Client: The surface our binder covers is mostly helix, with leucines and phenylalanines forming a greasy patch among glutamates, lysines and an arginine. The target is a bacterial ABM domain-containing protein, and the binder is an antibody Fv. Residues are numbered straight along each chain as shown.
Target: MKWLEVIKLRSAGKDSPLLEELLLSIDKFNQRGLVEMKTFHHSALESDWSIHLHWESERPQQNGSSFGLRLAQAFKEFGLVDHSIWIEEEK
Starting design, heavy-chain then light-chain: VH: EVQLVQSGAEVKKPGESLNISCKASGYSPTFEFIAWVRQLPGKGLEWMGIILLTSSYTRYSPSFQGQVTISADKSISTAYLQWRSLKASDSAVYYCARDHLIDPERLLWGRGTLVTVSS VL: QSVLTQPPSVSGAPGQRVTISCAGSSSNSISDGLVYWYQQLPGTAPKLLIYGNSDRPSGVPDRFSGSKSGTSASLAITGLQAEDEADYYCQSYGKSNPTRQVFGTGTKVTVL

Predicted structure:
């Protein structure tokens, strides 16, 4: 099945070489079922980021994928994190 | 292959300074922390703090803030744990561990450095 | 420093199942965090046994399993063997420091 994992970060107002290193380190993980990962920054708010993980796999656990949970946790070093799962609507 | 090589055992007296090391040999990818962990004789594991080798970004456990200094020399992939003035209560085994926050299968532990502080 | 609470010891006969609890406190958030488990054989460095609440690294037998429910986590060892006699530690977050900075008090597993 197809589903989307979204991790949003509002950083605590500090640009950090550490955040940039984290973003660079995650772009090449081989995760079973992960089809695509895209990083967005907010069009108006420089402190805001959105990471989209596109999955083709079995239905996720209640809170997210194992990889997504670890990624969300790492982002908590930098500010407020929102982590959500979206199930593709079947037609 | 990456290995963590810790400096040898130390026998010291109270009031002396000490610097112990943890060298990451081999290829190390970016965004890896070296953590320091204390184990008192017959006791459990205590997280002391972490350092990112590439930037020297450092965080301490509240219990160890101001008690030790964690530093790094990235040119030789080495982290350090330093005391200005040792106490007998600092006698312990000190482990370093490589910690990749989002890839925990890359976790490695050093063999530990035994520090003995006695009058 | 905040710690995660584990029973000091558990024991079982070969082939039995034992469980080790890991409980957070008001100053530690297991419910919001990921729990890791380590095995430490006498005189050796710890070894990663479980990460991300329930994931096993390559080479760890499936008789070791982790779970988390609410503010508590558990490690189960089934088919208990003599080589499982060791100390076991959980690890998770402190509320003010979101990295993995808090270990449990440790549990000695004795094989009868």
């Amino acid at each position: 099945m197809k589903w989307l994992e979204v991790i949003k970060l509002r950083s605590a107002g500090k640009d950090s070489p550490l955040l940039e290193e984290l973003l660079l380190s995650i772009d090449k993980f081989n995760q079973r079922g992960l089809v695509e990962m895209k990083t967005f920054h907010h069009s108006a708010l420089e402190s805001d980021w959105s990471i989209h993980l596109h999955w083709e796999s079995e239905r996720p656990q209640q809170n997210g994928s194992s990889f997504g949970l670890r990624l969300a946790q790492a982002f908590k070093e930098f500010g407020l994190v929102d982590h959500s799962i979206w199930i593709e609507e079947e037609k | 292959e990456v290995q963590l090589v810790q400096s040898g055992a130390e026998v010291k007296k109270p009031g002396e300074s000490l610097n112990i090391s943890c060298k990451a040999s081999g290829y190390s990818p970016t965004f890896e922390f070296i953590a320091w962990v204390r184990q008192l004789p017959g006791k459990g594991l205590e997280w002391m703090g972490i350092i990112l080798l590439t930037s020297s970004y450092t965080r301490y456990s509240p219990s160890f803030q101001g008690q030790v200094t964690i530093s790094a020399d990235k040119s030789i992939s080495t982290a350090y744990l330093q005391w200005r003035s040792l106490k007998a209560s600092d006698s312990a085994v000190y482990y370093c561990a490589r910690d990749h926050l989002i890839d925990p299968e890359r976790l490695l532990w050093g063999r530990g450095t035994l520090v003995t502080v006695s009058s | 420093q905040s710690v995660l609470t584990q029973p000091p010891s558990v024991s079982g006969a070969p082939g039995q199942r034992v469980t080790i609890s890991c409980a957070g406190s008001s100053s530690n958030s297991i419910s919001d965090g990921l729990v890791y488990w380590y095995q430490q054989l006498p005189g050796t460095a710890p070894k990663l046994l479980i990460y991300g609440n329930s994931d096993r690294p390559s080479g760890v037998p499936d008789r070791f399993s982790g779970s988390k429910s609410g503010t508590s986590a558990s490690l189960a060892i089934t088919g208990l063997q003599a080589e499982d006699e060791a100390d076991y530690y959980c690890q998770s977050y402190g509320k003010s420091n979101p990295t993995r900075q808090v270990f449990g008090t440790g549990t000695k597993v004795t094989v009868l």

Consultant: Bear in mind that every structure and every ranking here is computed; no experiment stands behind any of them. The starting design is the first template. Its heavy-chain is modelled over the target's Leu18, Leu22 and Phe29, and its light-chain over Arg70, Gln73 and Glu77.

Client: Take heavy-chain p.Phe31Tyr with heavy-chain p.Asp103Trp. Phe31 packs on target Leu18, Glu21 and Leu22, and Asp103 on target Phe29. How does this design bind compared with the template?

Consultant: It is predicted to bind more weakly, so the template stays. The model finds no reliable placement for either new side chain, so the contacts don't explain the drop, and the two swaps can't be separated.

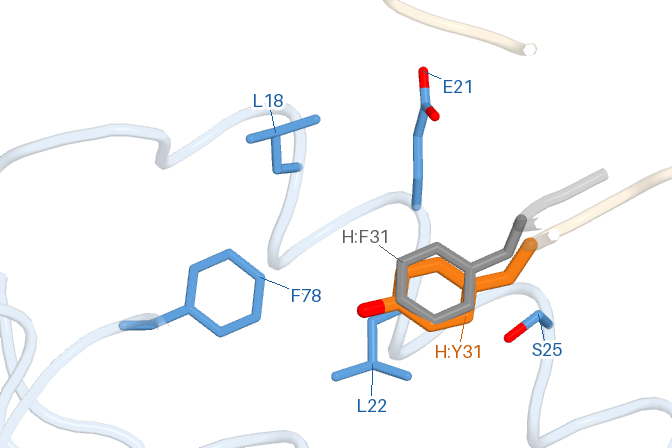
Heavy-chain p.Phe31Tyr, with the old side chain in gray, the new one in orange and target residues Leu18, Glu21, Leu22, Ser25 and Phe78 in blue. Throughout, dashed lines are the polar contacts of just the one model drawn; only those that persist from model to model count as bonds in the text.

Client: Next, heavy-chain p.Thr54Tyr with light-chain p.Leu34Tyr. Thr54 hydrogen-bonds to target Glu21. Leu34 packs on target Leu69 and Arg70, and its backbone hydrogen-bonds to Gln73. Does the pair compromise binding?

Consultant: Yes, predicted binding is badly compromised, and the template is kept. Neither tyrosine gets a trustworthy position. Both are much bulkier than what they replace, so crowding is a fair guess, but the blame can't be divided.

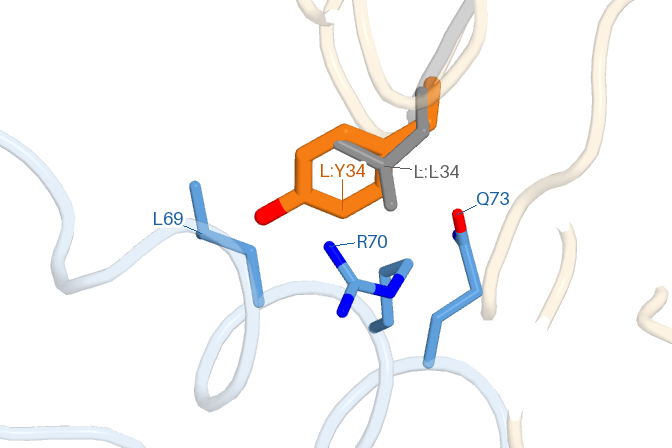
Light-chain p.Leu34Tyr laid onto the earlier design's pose, near target residues Leu69, Arg70 and Gln73.

Client: Now heavy-chain p.Pro104Glu alone. Pro104 packs on target Arg70. Should this design bind worse than the template?

Consultant: Yes, far worse by prediction, and the template doesn't change. Glutamate's charge is opposite to arginine's, which might look promising, yet the model can't place the new side chain with confidence. The contacts offer no explanation.

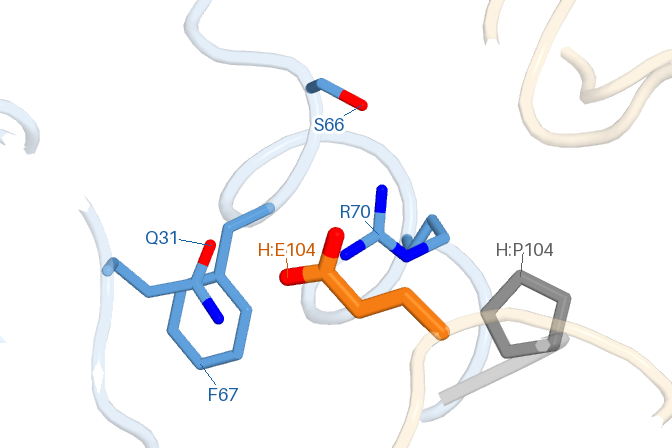
Heavy-chain p.Pro104Glu laid onto the earlier design's pose, near target residues Gln31, Ser66, Phe67 and Arg70.

Client: True or false: light-chain p.Leu34Phe, on its own, outperforms the template? Leu34 still packs on target Leu69 and Arg70, with its backbone bonded to Gln73.

Consultant: False; it is predicted to underperform by a wide margin, and the template stands. Phe34 has no dependable modelled position. Phenylalanine is as nonpolar as leucine but larger, so size is the likelier problem.

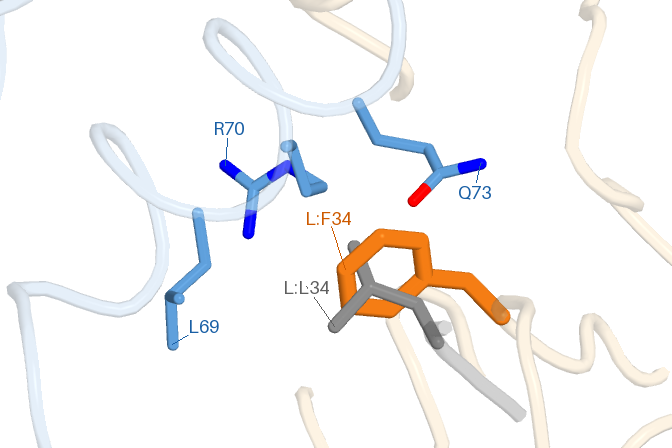
Light-chain p.Leu34Phe with target residues Leu69, Arg70 and Gln73.

Client: Consider heavy-chain p.Pro29Arg with heavy-chain p.Leu52Tyr. Pro29 has no lasting contact with the target, while Leu52 packs on target Leu18. How does the design compare?

Consultant: It is predicted to bind more tightly, and it becomes the template. Arg29 still makes no lasting contact, and Tyr52 still packs on Leu18. Heavy-chain Thr30 now packs on target Glu21, though Thr54's bond to Glu21, Tyr57's packing on Leu18 and Asp103's on Phe29 all go. A broad aromatic ring may suit Leu18, but the swaps arrive together.

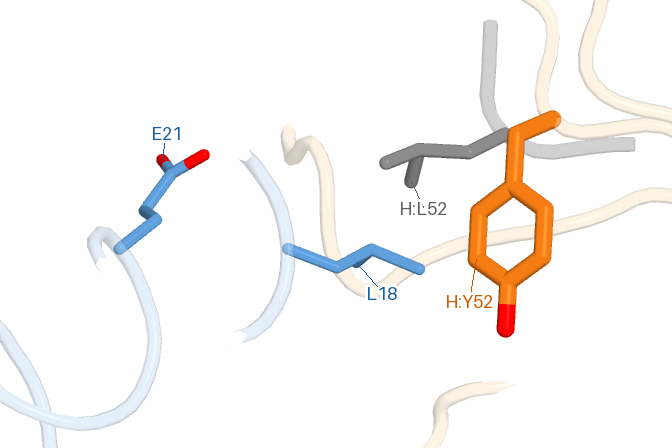
Heavy-chain p.Leu52Tyr with target residues Leu18 and Glu21.

Client: Then heavy-chain p.Tyr52Met tests that position by itself. Tyr52 packs on target Leu18. Is binding compromised?

Consultant: Yes, by prediction, so Tyr52 stays in the template. Met52 also packs on Leu18, and heavy-chain Tyr57 returns to it. Contact with Leu18 is therefore not enough; the missing aromatic ring is the plausible cost.

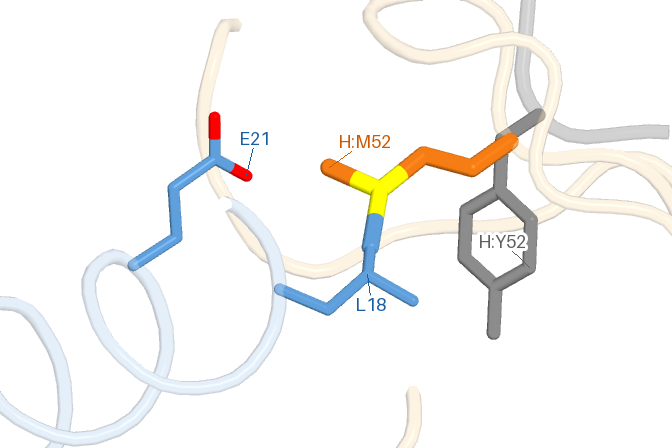
Heavy-chain p.Tyr52Met with target residues Leu18 and Glu21.

Client: Heavy-chain p.Phe31Tyr comes back, now with light-chain p.Asn97Arg. Phe31 packs on target Leu18, Glu21, Leu22, Ser25 and Phe29; Asn97 only grazes Gln73. Should we expect worse binding than the template's?

Consultant: Yes, worse is the prediction, and the template holds. Tyr31 hydrogen-bonds to Ser25 and to the backbone of Glu21 and keeps its other packing, but leaves Leu18. Arg97 finds no stable partner, and light-chain Asp55 loses its salt bridge with target Arg70. The contacts are mixed and don't settle which swap costs more.

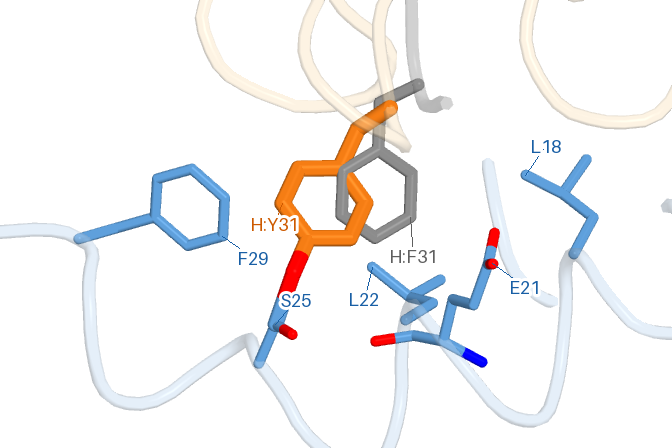
Heavy-chain p.Phe31Tyr with target residues Leu18, Glu21, Leu22, Ser25 and Phe29.

Client: True or false: heavy-chain p.Phe31Leu with heavy-chain p.Ile102Thr outperforms the template? Phe31 has the same five neighbors as before. Ile102 packs on target Phe29 and Leu71, and its backbone hydrogen-bonds to Arg70.

Consultant: False; the two are predicted to tie, so the template is unchanged. Leu31 keeps only Glu21 and Leu22. Thr102 keeps Leu71 and the backbone bond but drops Phe29. That backbone bond, which doesn't depend on the side chain, may cushion the change.

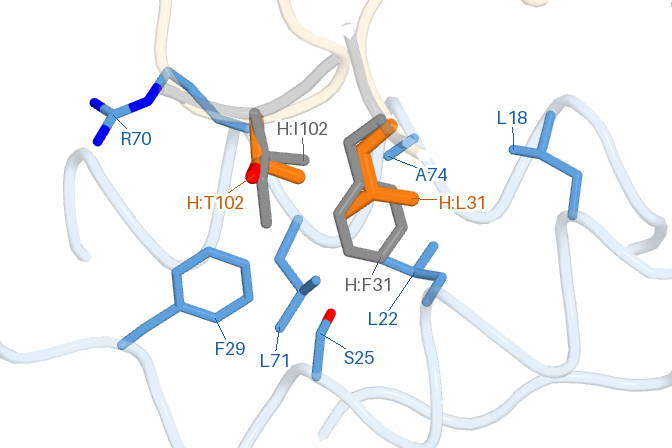
Heavy-chain p.Ile102Thr and p.Phe31Leu with target residues Leu18, Leu22, Ser25, Phe29, Arg70, Leu71 and Ala74.

Client: Look at heavy-chain p.Leu101Gly with light-chain p.Tyr93Trp. Leu101 packs on target Ala74 and Tyr93 on target Gln73. How does this design bind?

Consultant: More weakly than the template, by prediction, so neither swap is kept. Gly101 merely brushes Arg70, while Trp93 still packs on Gln73. Heavy-chain Thr54, Tyr57 and Ile102 gain contacts with Glu21, Leu18 and Ala74, but Thr30 leaves Glu21 and light-chain Asn53 loses a hydrogen bond to Gln62. Glycine has no side chain to cover Ala74, a possible cost, though the pair isn't separated.

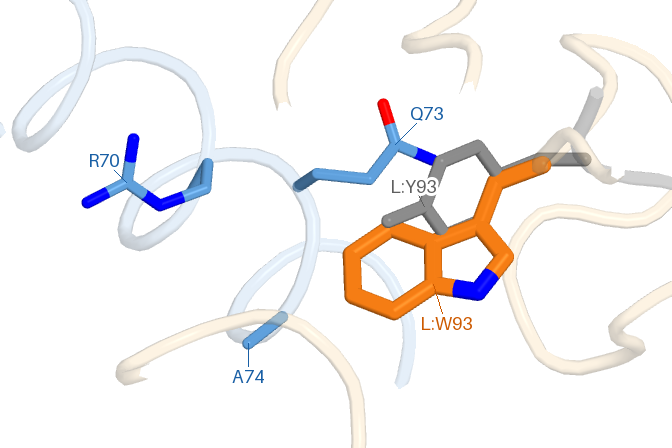
Light-chain p.Tyr93Trp with target residues Arg70, Gln73 and Ala74.

Client: Does light-chain p.Tyr36Ile compromise binding? Tyr36 makes only slight contact with target Arg70.

Consultant: Yes, binding is predicted to weaken, and the template remains. Ile36 loses even that touch. Heavy-chain Tyr57 gains packing on Leu18 and light-chain Thr99 on Glu77, so the contacts don't account for the loss; tyrosine's ring or its polar group may matter here.

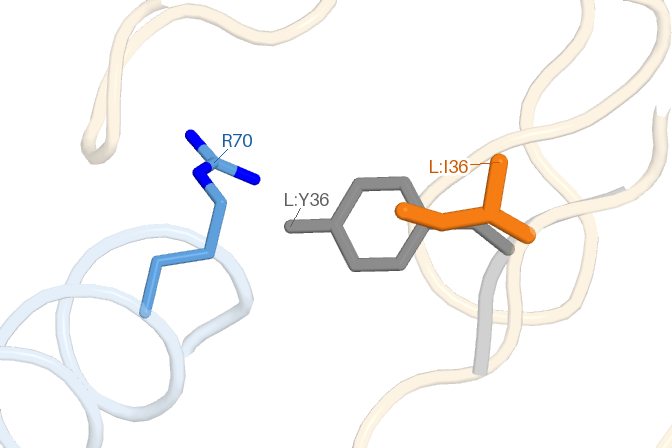
Light-chain p.Tyr36Ile with target residue Arg70.

Client: What about heavy-chain p.His100Asn? His100 packs on target Phe29. Should it bind worse than the template?

Consultant: No, it is expected to bind better, and it becomes the template. Asn100 touches Phe29 only lightly, but heavy-chain Asp103 now packs there and Tyr57 packs on Leu18. Light-chain Asp55 loses its salt bridge with Arg70. The smaller side chain may leave its neighbors more room.

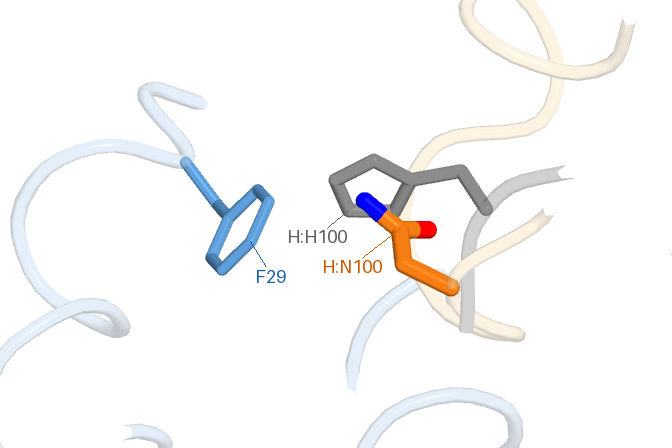
Heavy-chain p.His100Asn with target residue Phe29.

Client: True or false: heavy-chain p.Arg59Tyr with light-chain p.Leu34Val outperforms this template? Arg59 forms a salt bridge with target Glu77, and Leu34 packs on target Leu69 and Arg70.

Consultant: False; it is predicted to fall far short, and the template stays. Tyr59 hydrogen-bonds to Asp15 and Glu77 and packs on Glu77, while Val34 keeps both of leucine's neighbors. Losing the positive charge opposite Glu77 could hurt, but so could the smaller Val34.

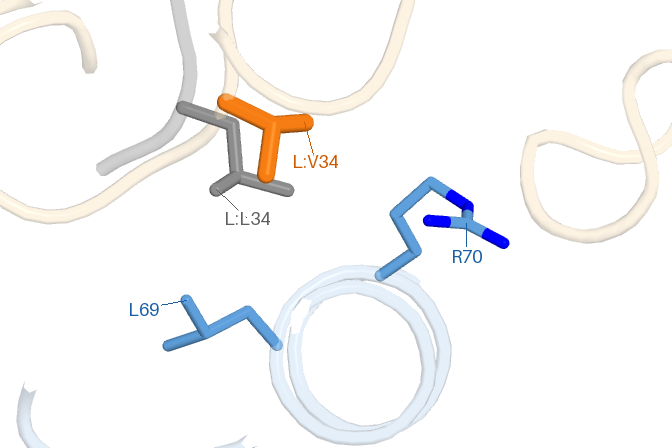
Light-chain p.Leu34Val with target residues Leu69 and Arg70.

Client: Heavy-chain p.Pro104Glu returns, joined by light-chain p.Tyr36Asp. Pro104 packs on target Arg70, which Tyr36 just reaches. How does the design compare?

Consultant: It is predicted to bind far more weakly, leaving the template as it is. Neither acidic side chain gets a credible placement. Glu104 alone fares as badly on the first template, so it may account for much of this; Asp36 can't be judged separately.

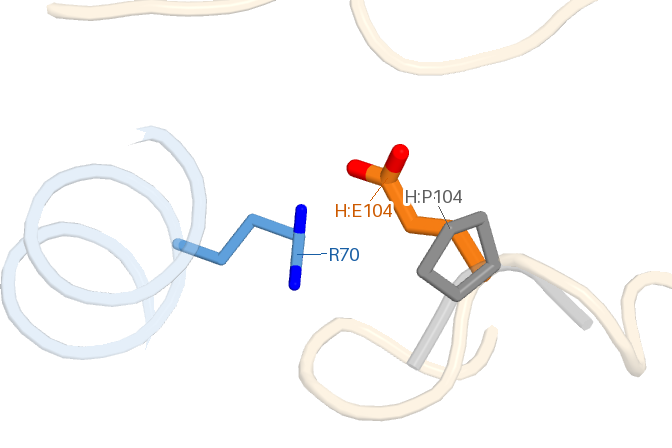
Heavy-chain p.Pro104Glu with target residue Arg70.

Client: Now heavy-chain p.Phe31Tyr with light-chain p.Gly33Asn. Phe31 currently packs on target Leu18, Leu22, Ala74 and Phe78; Gly33 has no steady contact. Is binding compromised?

Consultant: No, it is predicted to strengthen, and this design becomes the template. Tyr31 keeps Leu18 and Leu22, while Asn33 hydrogen-bonds to and packs on target Gln73. Heavy-chain Thr30 gains a hydrogen bond to Ser25, Tyr52 one to Glu77, and Tyr57 packs on Pro17; Leu101 leaves Ala74. Polar Asn33 plausibly suits polar Gln73, but the swaps share any credit.

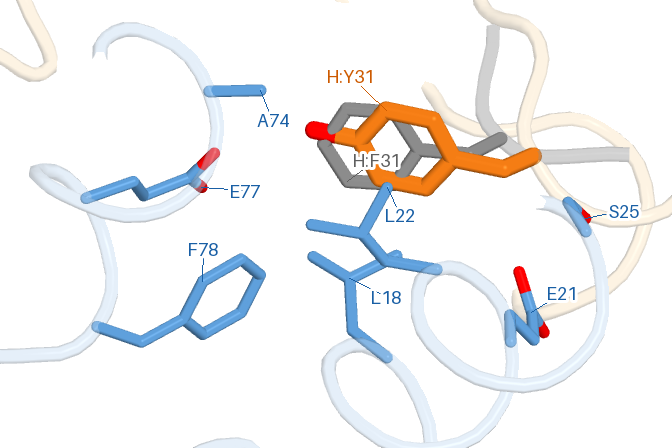
Heavy-chain p.Phe31Tyr with target residues Leu18, Glu21, Leu22, Ser25, Ala74, Glu77 and Phe78.

Client: Should heavy-chain p.Ile102Leu with light-chain p.Asn97Arg bind worse than the template? Ile102 packs on target Phe29, Phe67, Leu71 and Ala74, with its backbone bonded to Arg70. Asn97 has no steady contact.

Consultant: No, about the same by prediction, so the template isn't replaced. Leu102 packs on Leu22, Phe29 and Leu71 and keeps the backbone bond; Arg97 skims Lys76, Glu77 and Phe78. Heavy-chain Leu101 regains Ala74 and Pro104 regains Arg70, while Thr30 loses Ser25. Isoleucine and leucine are alike in size and greasiness, which fits a tie.

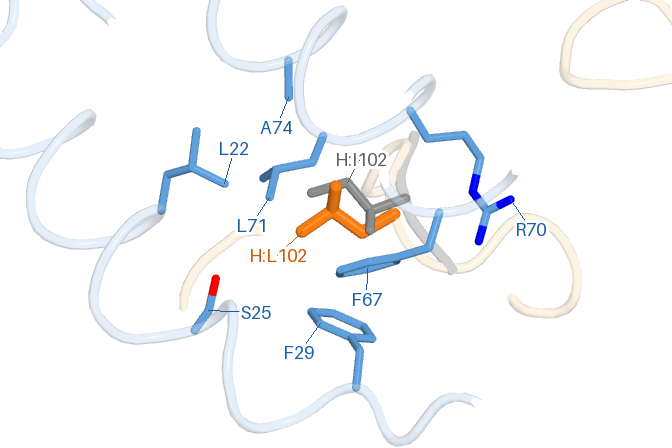
Heavy-chain p.Ile102Leu with target residues Leu22, Ser25, Phe29, Phe67, Arg70, Leu71 and Ala74.

Client: True or false: heavy-chain p.Tyr31Phe with heavy-chain p.Tyr52Leu outperforms the template? Tyr31 packs on target Leu18 and Leu22; Tyr52 packs on Leu18 and hydrogen-bonds to Glu77.

Consultant: False; it is predicted to underperform, and both tyrosines stay. Phe31 packs on Leu22 and Phe78, and Leu52 on Leu18 alone. Heavy-chain Tyr57 trades Pro17 for a hydrogen bond to Glu77, Leu101 gains Ala74, Ile102 trades Leu71 for Leu22, and Thr30 loses Ser25. Leucine can't replace Tyr52's side-chain hydrogen bond, a likely part of the cost, though the swaps are joined.

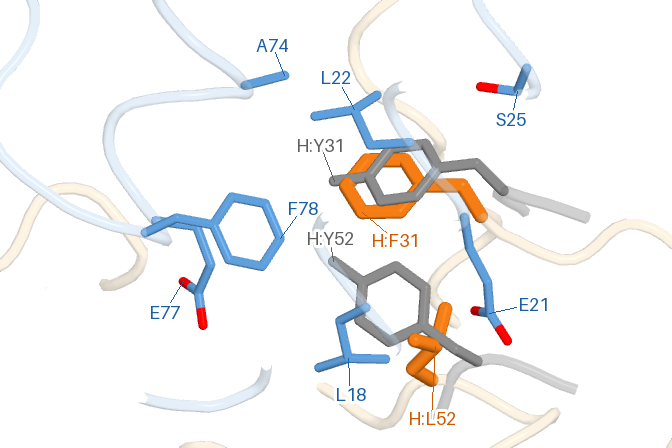
Heavy-chain p.Tyr31Phe and p.Tyr52Leu with target residues Leu18, Glu21, Leu22, Ser25, Ala74, Glu77 and Phe78.

Client: And light-chain p.Ser54Lys? Ser54 has no steady contact with the target. How does it bind?

Consultant: Just as the template does, by prediction, so the swap isn't adopted. Lys54 packs on target Gln62, but that one added contact seems to bring no net gain.

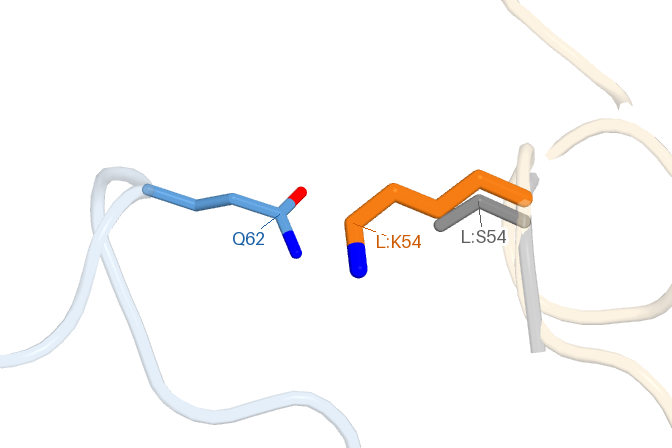
Light-chain p.Ser54Lys with target residue Gln62.

Client: Which design ends up best?

Consultant: The one carrying heavy-chain p.Pro29Arg, p.Phe31Tyr, p.Leu52Tyr and p.His100Asn with light-chain p.Gly33Asn. It is predicted to bind far better than the starting design, with a confidently modelled interface.
Final design, heavy-chain then light-chain: VH: EVQLVQSGAEVKKPGESLNISCKASGYSRTYEFIAWVRQLPGKGLEWMGIIYLTSSYTRYSPSFQGQVTISADKSISTAYLQWRSLKASDSAVYYCARDNLIDPERLLWGRGTLVTVSS VL: QSVLTQPPSVSGAPGQRVTISCAGSSSNSISDNLVYWYQQLPGTAPKLLIYGNSDRPSGVPDRFSGSKSGTSASLAITGLQAEDEADYYCQSYGKSNPTRQVFGTGTKVTVL

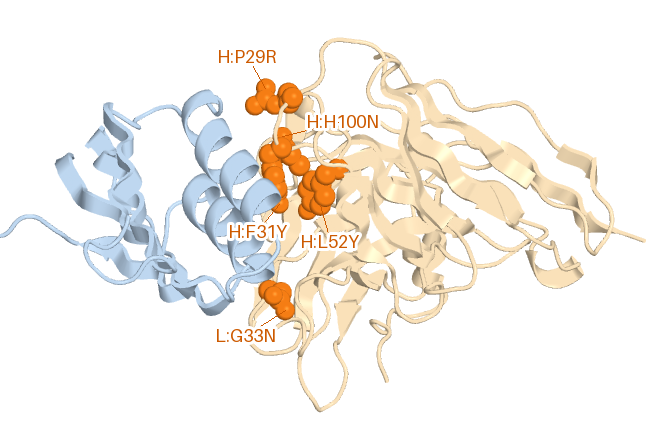
The whole final complex, with the target in pale blue, the binder in pale orange and the side chains that differ from the start as orange spheres.

Client: So what does this target want from a binder?

Consultant: The predictions favor an aromatic heavy-chain surface over the target's Leu18 and Leu22. Tyr52 is the clearest case, since methionine alone does worse there. Position 31 is less certain: tyrosine appears in both losing and winning pairs, and leucine in a tie. Heavy-chain 102 makes a backbone bond to Arg70 and packs on the greasy patch; leucine and threonine both tie there, each in a pair. At 100, small asparagine is favored over histidine.

Opposite Glu77, keeping Arg59 looks prudent, though its only replacement is tested alongside another swap. On the light-chain, Leu34 is best left alone: phenylalanine alone is far worse, and tyrosine and valine do as badly in pairs. Tyr36 is also worth keeping, and Asn33 is a promising partner for Gln73, with its credit shared. Above all, avoid glutamate at heavy-chain 104, even though it would face Arg70. Light-chain 54 looks tolerant, and nothing yet favors arginine at 97.